A tryptophan sits on one of the helices of this target, offering a broad ring to lean on and an NH group for hydrogen bonding. Nearby lie a second tryptophan, a phenylalanine and several alanines, bordered by charged side chains. The protein is the ribonuclease P protein component from Candidatus Cloacimonadota, possibly just one domain of it, and the binder is a nanobody.

Target sequence: MIRWITSHREYVEFSKCRRSVKSKHFKALLLPDAQAPAVGITISKKVANAVGRNLLKRRMKAWLRASAAFLPNQLKMNIIARTGAADLNWQQLSDELEGLVKCIKQQEL

Starting nanobody: QVQLVETGGGLVQAGGSLRLSCAASGRAISDLVVAWFRQAPGTEREFVALILGKDLTKYADSVKGRFVISRDNDKNMAYLQMNSLKSEDTAIYYCGAVDIFEGTGVGPEEAYDYWGQGTQVTVSS

Every structure and every change in binding described here is a computed prediction, not a measurement. Residues are numbered sequentially along each chain, with no antibody numbering scheme.

That first tryptophan is the target's W90. At the start, D31 in the binder's CDR1 hydrogen-bonds to it, while I100 and F101 in CDR3 rest against it. In CDR2, the binder's L50, L52, L56 and K58 gather around target F70, and K54 and D55 form salt bridges with target D95 and K102, respectively. Each trial makes one or two replacements in the incumbent, the best design so far.

In the first trial, T57K/E109L yields a binder predicted to grip the target more firmly than the starting design. The contacts do not say why. Position 57 in CDR2 only grazes target F70 as either threonine or lysine, and position 109 in CDR3 has no lasting contact before or after. Neither replacement can be credited alone, and both are carried forward.

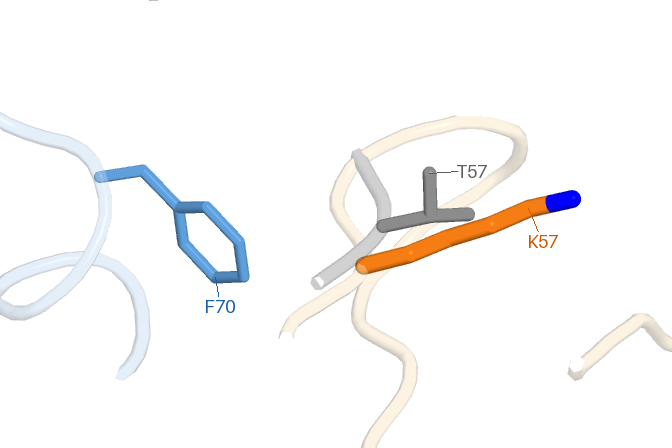
T57K beside target F70, with the old side chain in gray, the new one in orange and the target in blue. Throughout, dashed lines are the polar contacts of just the one model drawn; the text counts only contacts that most of the models share.

With F101A, predicted affinity stays about where it is. The binder's phenylalanine lies against target R59 and W90, whereas alanine only brushes A62. Losing a whole ring costs surprisingly little, which suggests that other contacts can carry this design. The incumbent keeps F101.

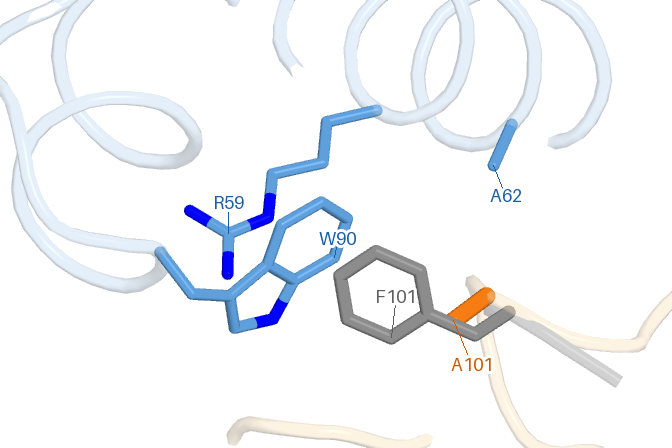
F101A with target R59, A62 and W90.

When S30I/I100N is introduced, predicted binding declines sharply, and the binder has no reliable placement on the target. In the incumbent, S30 hardly reaches target Q91, but I100 nestles among A62, W63 and W90. A polar amide in that greasy spot is the likelier problem, although the pairing leaves this unproven.

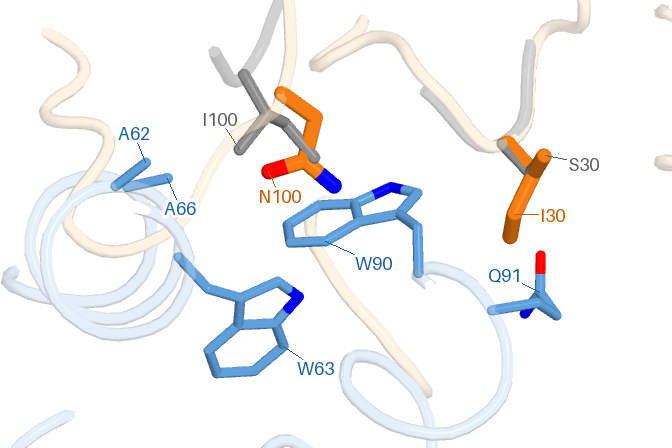
S30I/I100N laid onto the earlier design's pose, with target A62, W63, A66, W90 and Q91.

Swapping in L50E/T104W is expected to leave a far weaker binder, again without a trustworthy bound structure. L50 normally leans on target F70, and a carboxylate is a poor substitute for leucine against an aromatic ring. T104 in CDR3 only skims target R65, and tryptophan adds much bulk there. Either replacement could be responsible.

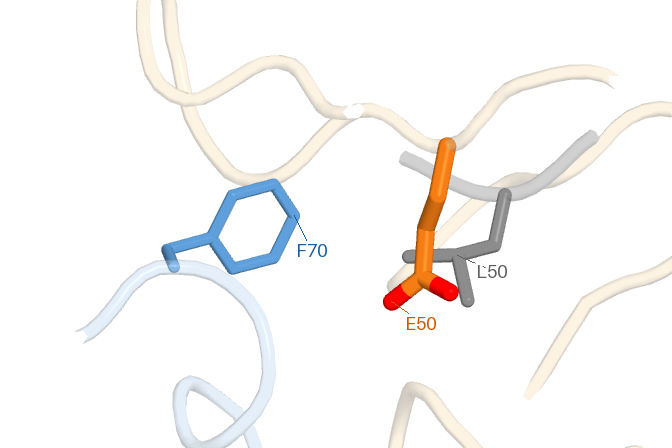
L50E beside target F70.

K58Y yields a binder predicted to hold the target far less firmly, and no convincing pose emerges. The binder's lysine lies against target F70, an interaction its long hydrocarbon stem is well suited to make. Tyrosine might seem a natural partner for phenylalanine, but its rigid ring may not fit where a flexible chain does, and it also removes a positive charge.

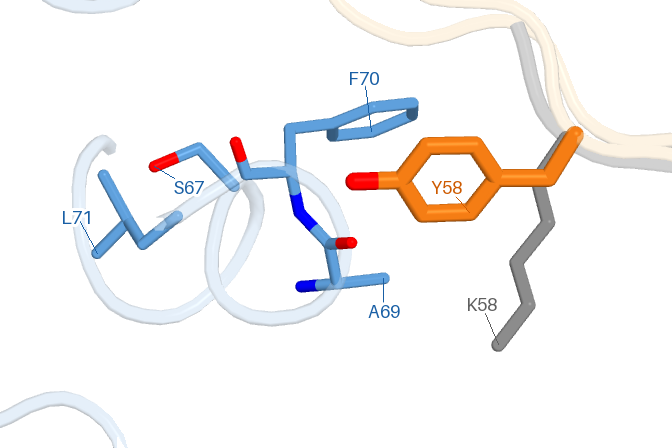
K58Y laid onto the earlier design's pose, with target S67, A69, F70 and L71.

In the event of T104E, affinity will probably fall steeply, with the binding geometry left uncertain. The threonine makes only a glancing contact with target R65, so glutamate looks like an easy route to a salt bridge. The old contact does not explain the loss. Perhaps the small, branched threonine helps shape CDR3, which would also fit the result for the pair containing T104W.

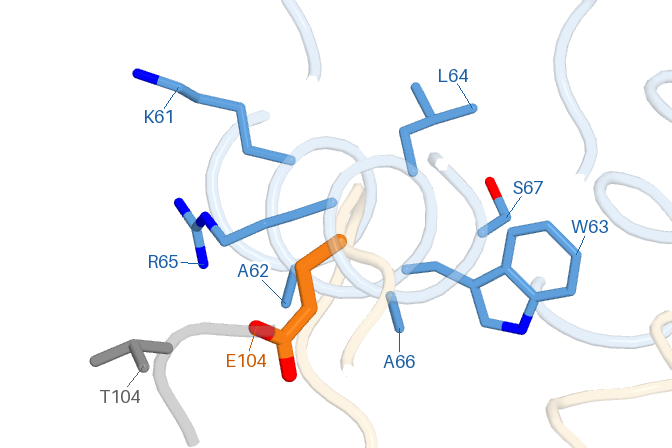
T104E laid onto the earlier design's pose, near target A62, R65 and A66.

When L52V goes into the incumbent, modelled binding drops heavily and the complex is no longer well defined. L52 sits in the middle of the hydrophobic patch, touching target W63, A66, S67 and F70. Valine is also nonpolar, but it is one carbon shorter and branches closer to the backbone, so it probably cannot fill the same space.

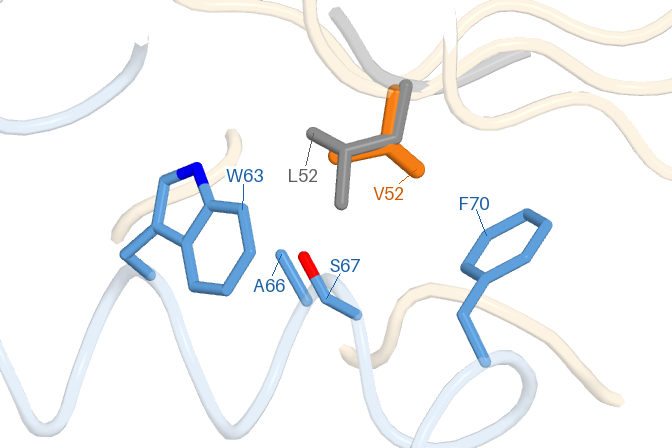
L52V among target W63, A66, S67 and F70.

Swapping in L52F/L56M leaves a weaker binder in the prediction, though one that stays docked. F52 reaches the same target residues as the leucine it replaces. M56 keeps target W63, F70 and E98 but loses V101. The patch seems to accommodate other large hydrophobic side chains with a poorer fit, and the cost cannot be divided between the two.

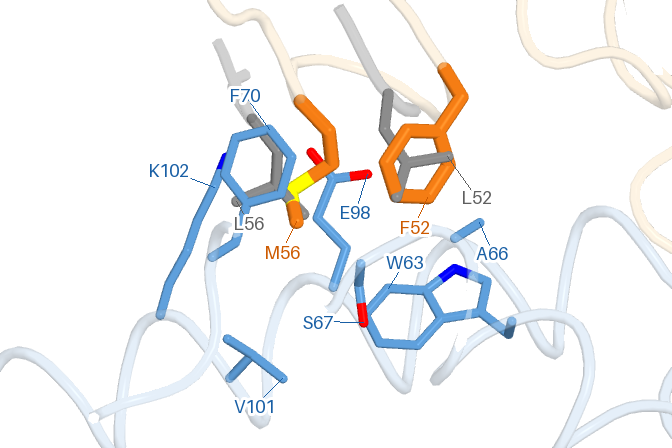
L52F/L56M with target W63, A66, S67, F70, E98, V101 and K102.

D31E yields a binder that is computed to grip more firmly than the incumbent. The aspartate's hydrogen bond to target W90 disappears, and the longer glutamate makes only slight contact. Meanwhile the neighboring binder residue, S30, gains a backbone hydrogen bond to W90. CDR1 may be settling into a more favorable way of meeting the tryptophan. E31 joins the incumbent.

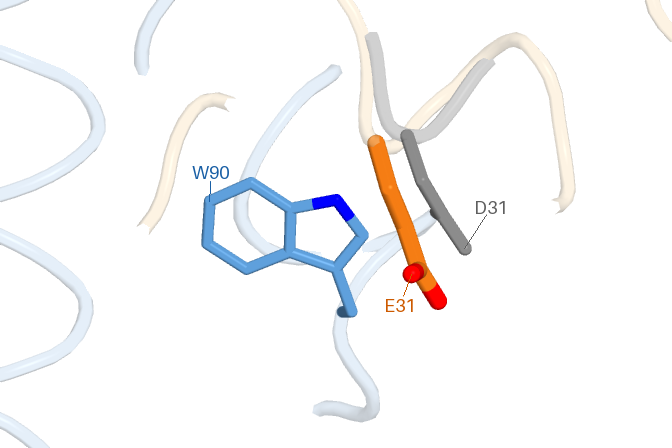
D31E next to target W90.

With D55H/I100F, predicted affinity decreases greatly. Histidine keeps the backbone hydrogen bond to target E98 and removes a close approach between two negative charges, but it gives up the packing and salt bridge that D55 has with target K102. F100 still touches target A66 and W90 while trading A62 for W63. The lost salt bridge and the bulkier ring are both plausible causes.

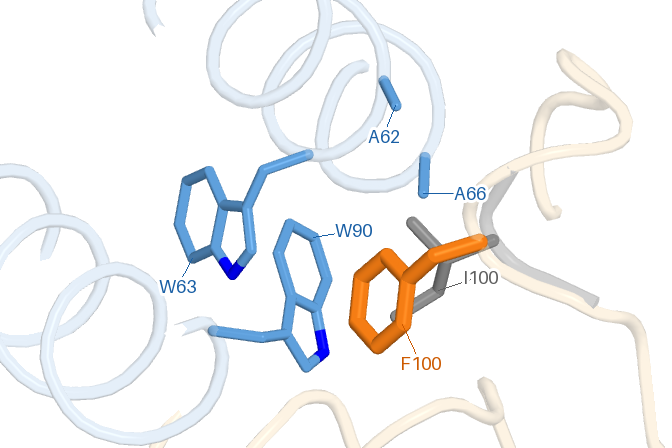
I100F among target A62, W63, A66 and W90.

When G105Y is introduced into CDR3, predicted binding holds steady. Glycine just skirts target R65 and A66. Tyrosine lies against M1, I2, R65 and A68, and hydrogen-bonds to W4 and the backbone of I2. A larger interface is not automatically a better one: the target's N-terminus may be costly to pin down, or the loop may miss its flexible glycine. The incumbent is unchanged.

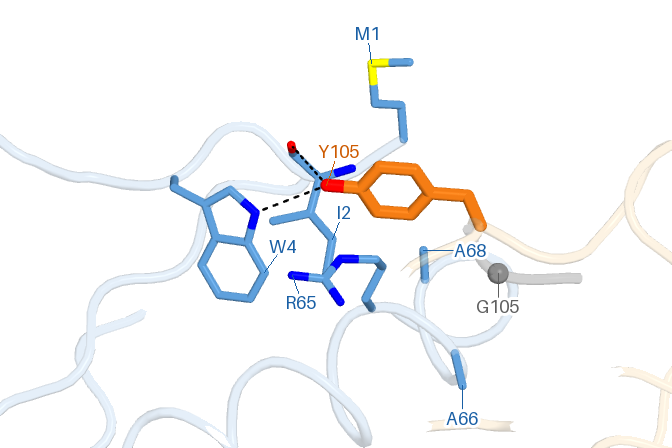
G105Y with target M1, I2, W4, R65, A66 and A68.

Swapping in L56V/G105E is expected to weaken the binder severely, and no dependable pose remains. L56 spans target W63, F70, E98 and V101, a reach that valine probably lacks. Position 105 has just accepted tyrosine, which points suspicion toward L56V, but a charged glutamate could do harm of its own.

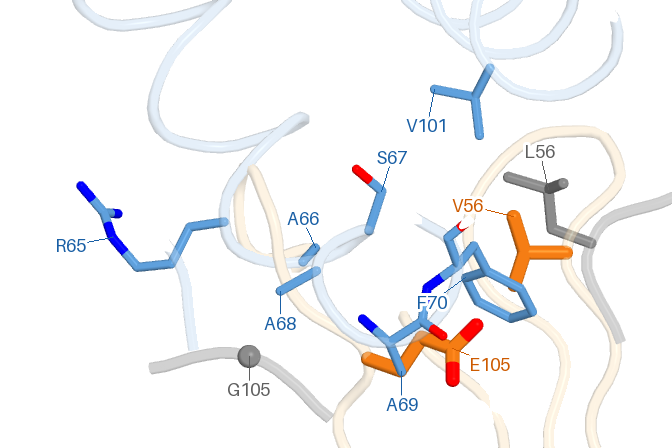
L56V/G105E laid onto the earlier design's pose, with target R65, A66, F70 and V101.

F101A, tried again now that the incumbent carries E31, yields a binder predicted to grip less firmly. The ring's contacts with target A62 and W90 shrink to a faint touch on A62, and the binder's I100 loses A62 as well. Since the same replacement was neutral earlier, the ring's value may depend on how CDR1 meets W90. F101 stays.

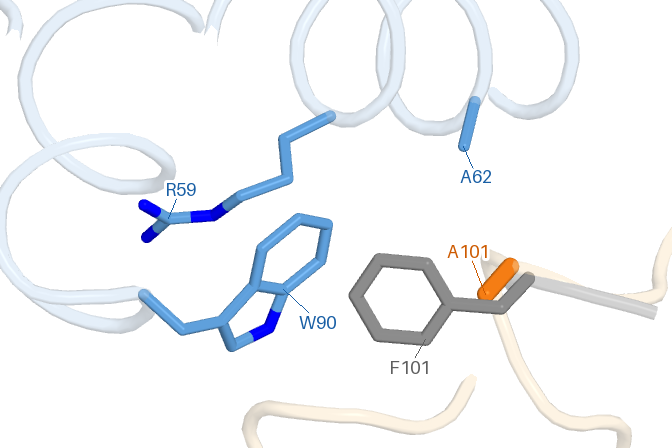
F101A in the E31 design, with target R59, A62 and W90.

In the event of G53R, affinity will probably decrease by a wide margin, and the binder cannot be placed with confidence. This CDR2 glycine is in marginal contact with target E98, an apparently inviting partner for arginine. However, it directly follows the closely packed L52, where there may be no room for a side chain, or where the loop may need a backbone turn that favors glycine.

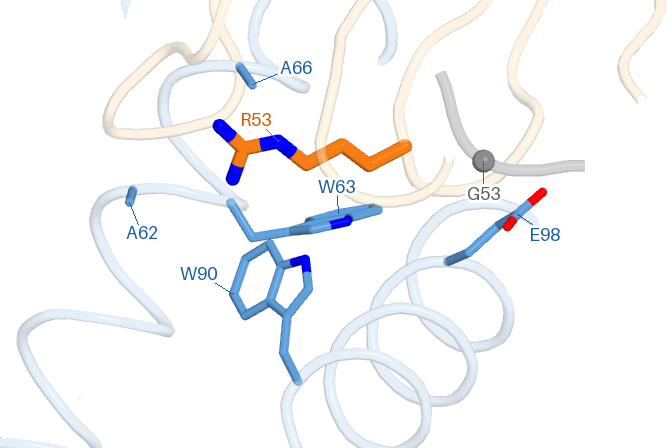
G53R laid onto the earlier design's pose, with target A62, W63, A66, W90 and E98.

When E31Y is introduced, predicted binding improves. Glutamate scarcely meets target W90, whereas tyrosine settles against it. An aromatic ring gives the tryptophan a broad, largely nonpolar partner, which likely suits it better than a carboxylate does. Y31 is carried forward.

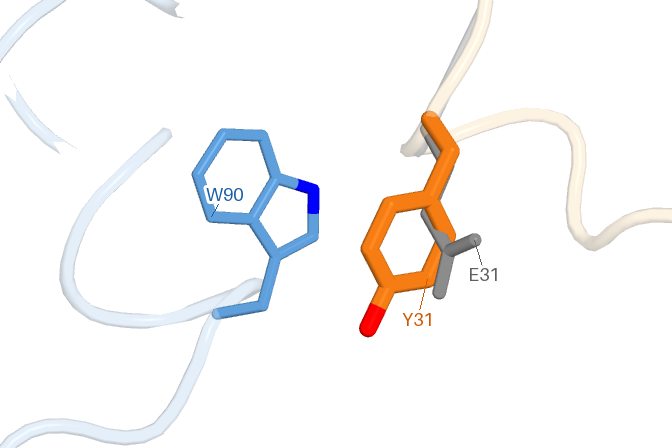
E31Y next to target W90.

Swapping in Y31K/L50I leaves a binder that is predicted to be much weaker. K31 still rests on target W90 and I50 on F70, but contacts loosen elsewhere: the binder's L52, K58 and I100 lose target A66, A69 and W63, respectively. Removing the ring, moving the branch point at position 50, or both may shift how the whole binder sits.

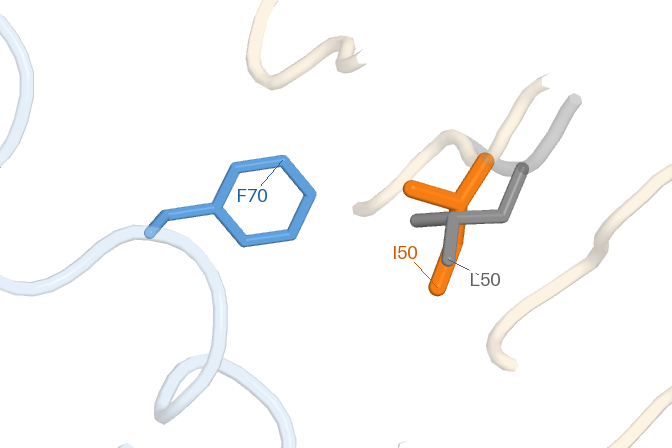
L50I beside target F70.

K57T, which restores the starting residue, yields a binder expected to grip about as firmly as the incumbent. Both side chains merely graze target F70. This hints that E109L mattered more in the first trial, although position 31 has changed since then. The incumbent retains K57.

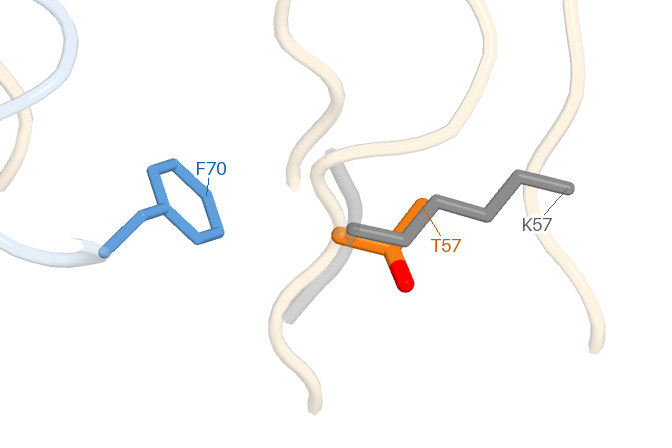
K57T beside target F70.

With L52G, predicted affinity plummets and there is no credible docked structure. Glycine removes the entire side chain that sits against target W63, A66, S67 and F70, and it makes the loop more flexible. Taken together with L52V, this suggests that the position needs enough nonpolar length to reach into the patch.

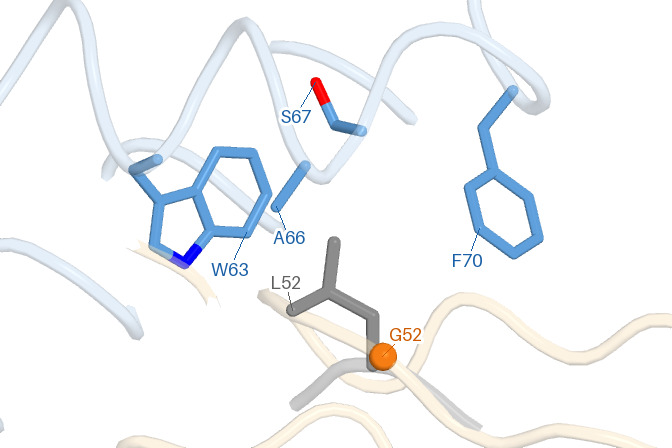
L52G laid onto the earlier design's pose, with target W63, A66, S67 and F70.

When F101R is introduced, modelled binding is essentially unchanged. Phenylalanine touches target R59, A62 and W90. Arginine keeps only W90, and the binder's L52 also loses target A66. A long side chain with a flat, positive tip can lie well on tryptophan, which may make up for those losses. The incumbent keeps its phenylalanine.

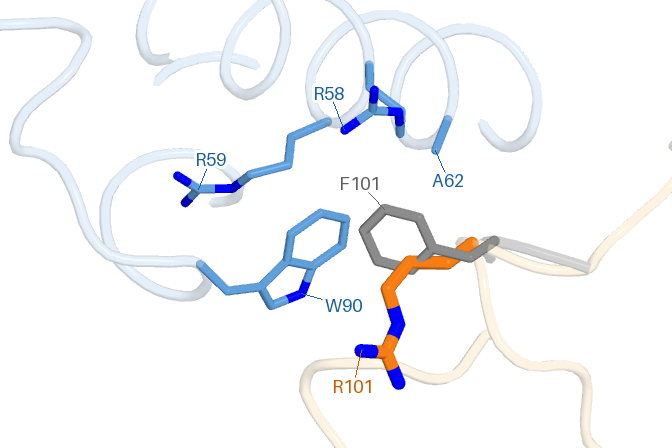
F101R with target R58, R59, A62 and W90.

The best design overall is the one from the E31Y trial, which differs from the start by D31Y/T57K/E109L. It is predicted to bind far better than the starting nanobody, and its modelled interface is a confident one.

Final nanobody: QVQLVETGGGLVQAGGSLRLSCAASGRAISYLVVAWFRQAPGTEREFVALILGKDLKKYADSVKGRFVISRDNDKNMAYLQMNSLKSEDTAIYYCGAVDIFEGTGVGPLEAYDYWGQGTQVTVSS

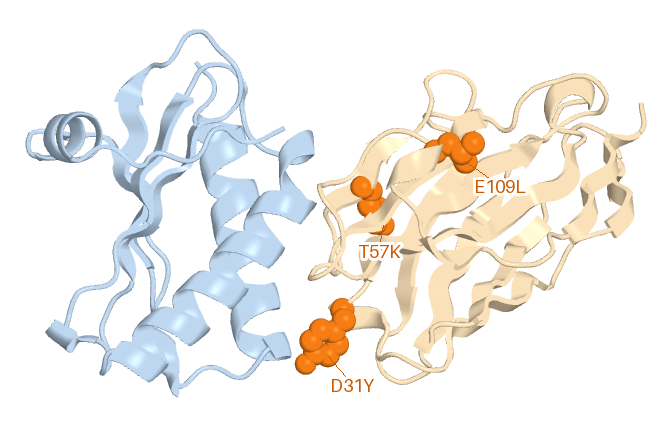
The whole final complex, with the target in pale blue, the binder in pale orange and the side chains that differ from the start as orange spheres.

The predictions favor a binder that covers two neighboring hydrophobic areas. Around target W63 and F70, they favor leucines at binder positions 50, 52 and 56, along with the flexible K58, which reaches F70 and hydrogen-bonds to the backbone of A69. The evidence is clearest for L52 and K58, since L50 and L56 change only in pairs. Around target W90, they favor an aromatic ring at binder position 31, a backbone hydrogen bond from S30, and isoleucine at 100, though that too is tested only in pairs. Position 101 does best with a large side chain, either phenylalanine or arginine.

At the polar rim, the favored design keeps D55 paired with target K102, backbone hydrogen bonds from K54 and D55 to target E98, and a hydrogen bond from framework N73 to target Q91. It also keeps L109, for reasons the contacts do not reveal, while binder positions 57 and 105 allow some freedom.

The predictions argue against shortening the CDR2 leucines, putting polar groups into the hydrophobic patch, or placing tyrosine at 58. They also discourage replacing the binder's G53 or T104 with a long charged residue just because an opposite charge lies nearby. On this target, they reward a close fit around W63, F70 and W90 more than extra reach.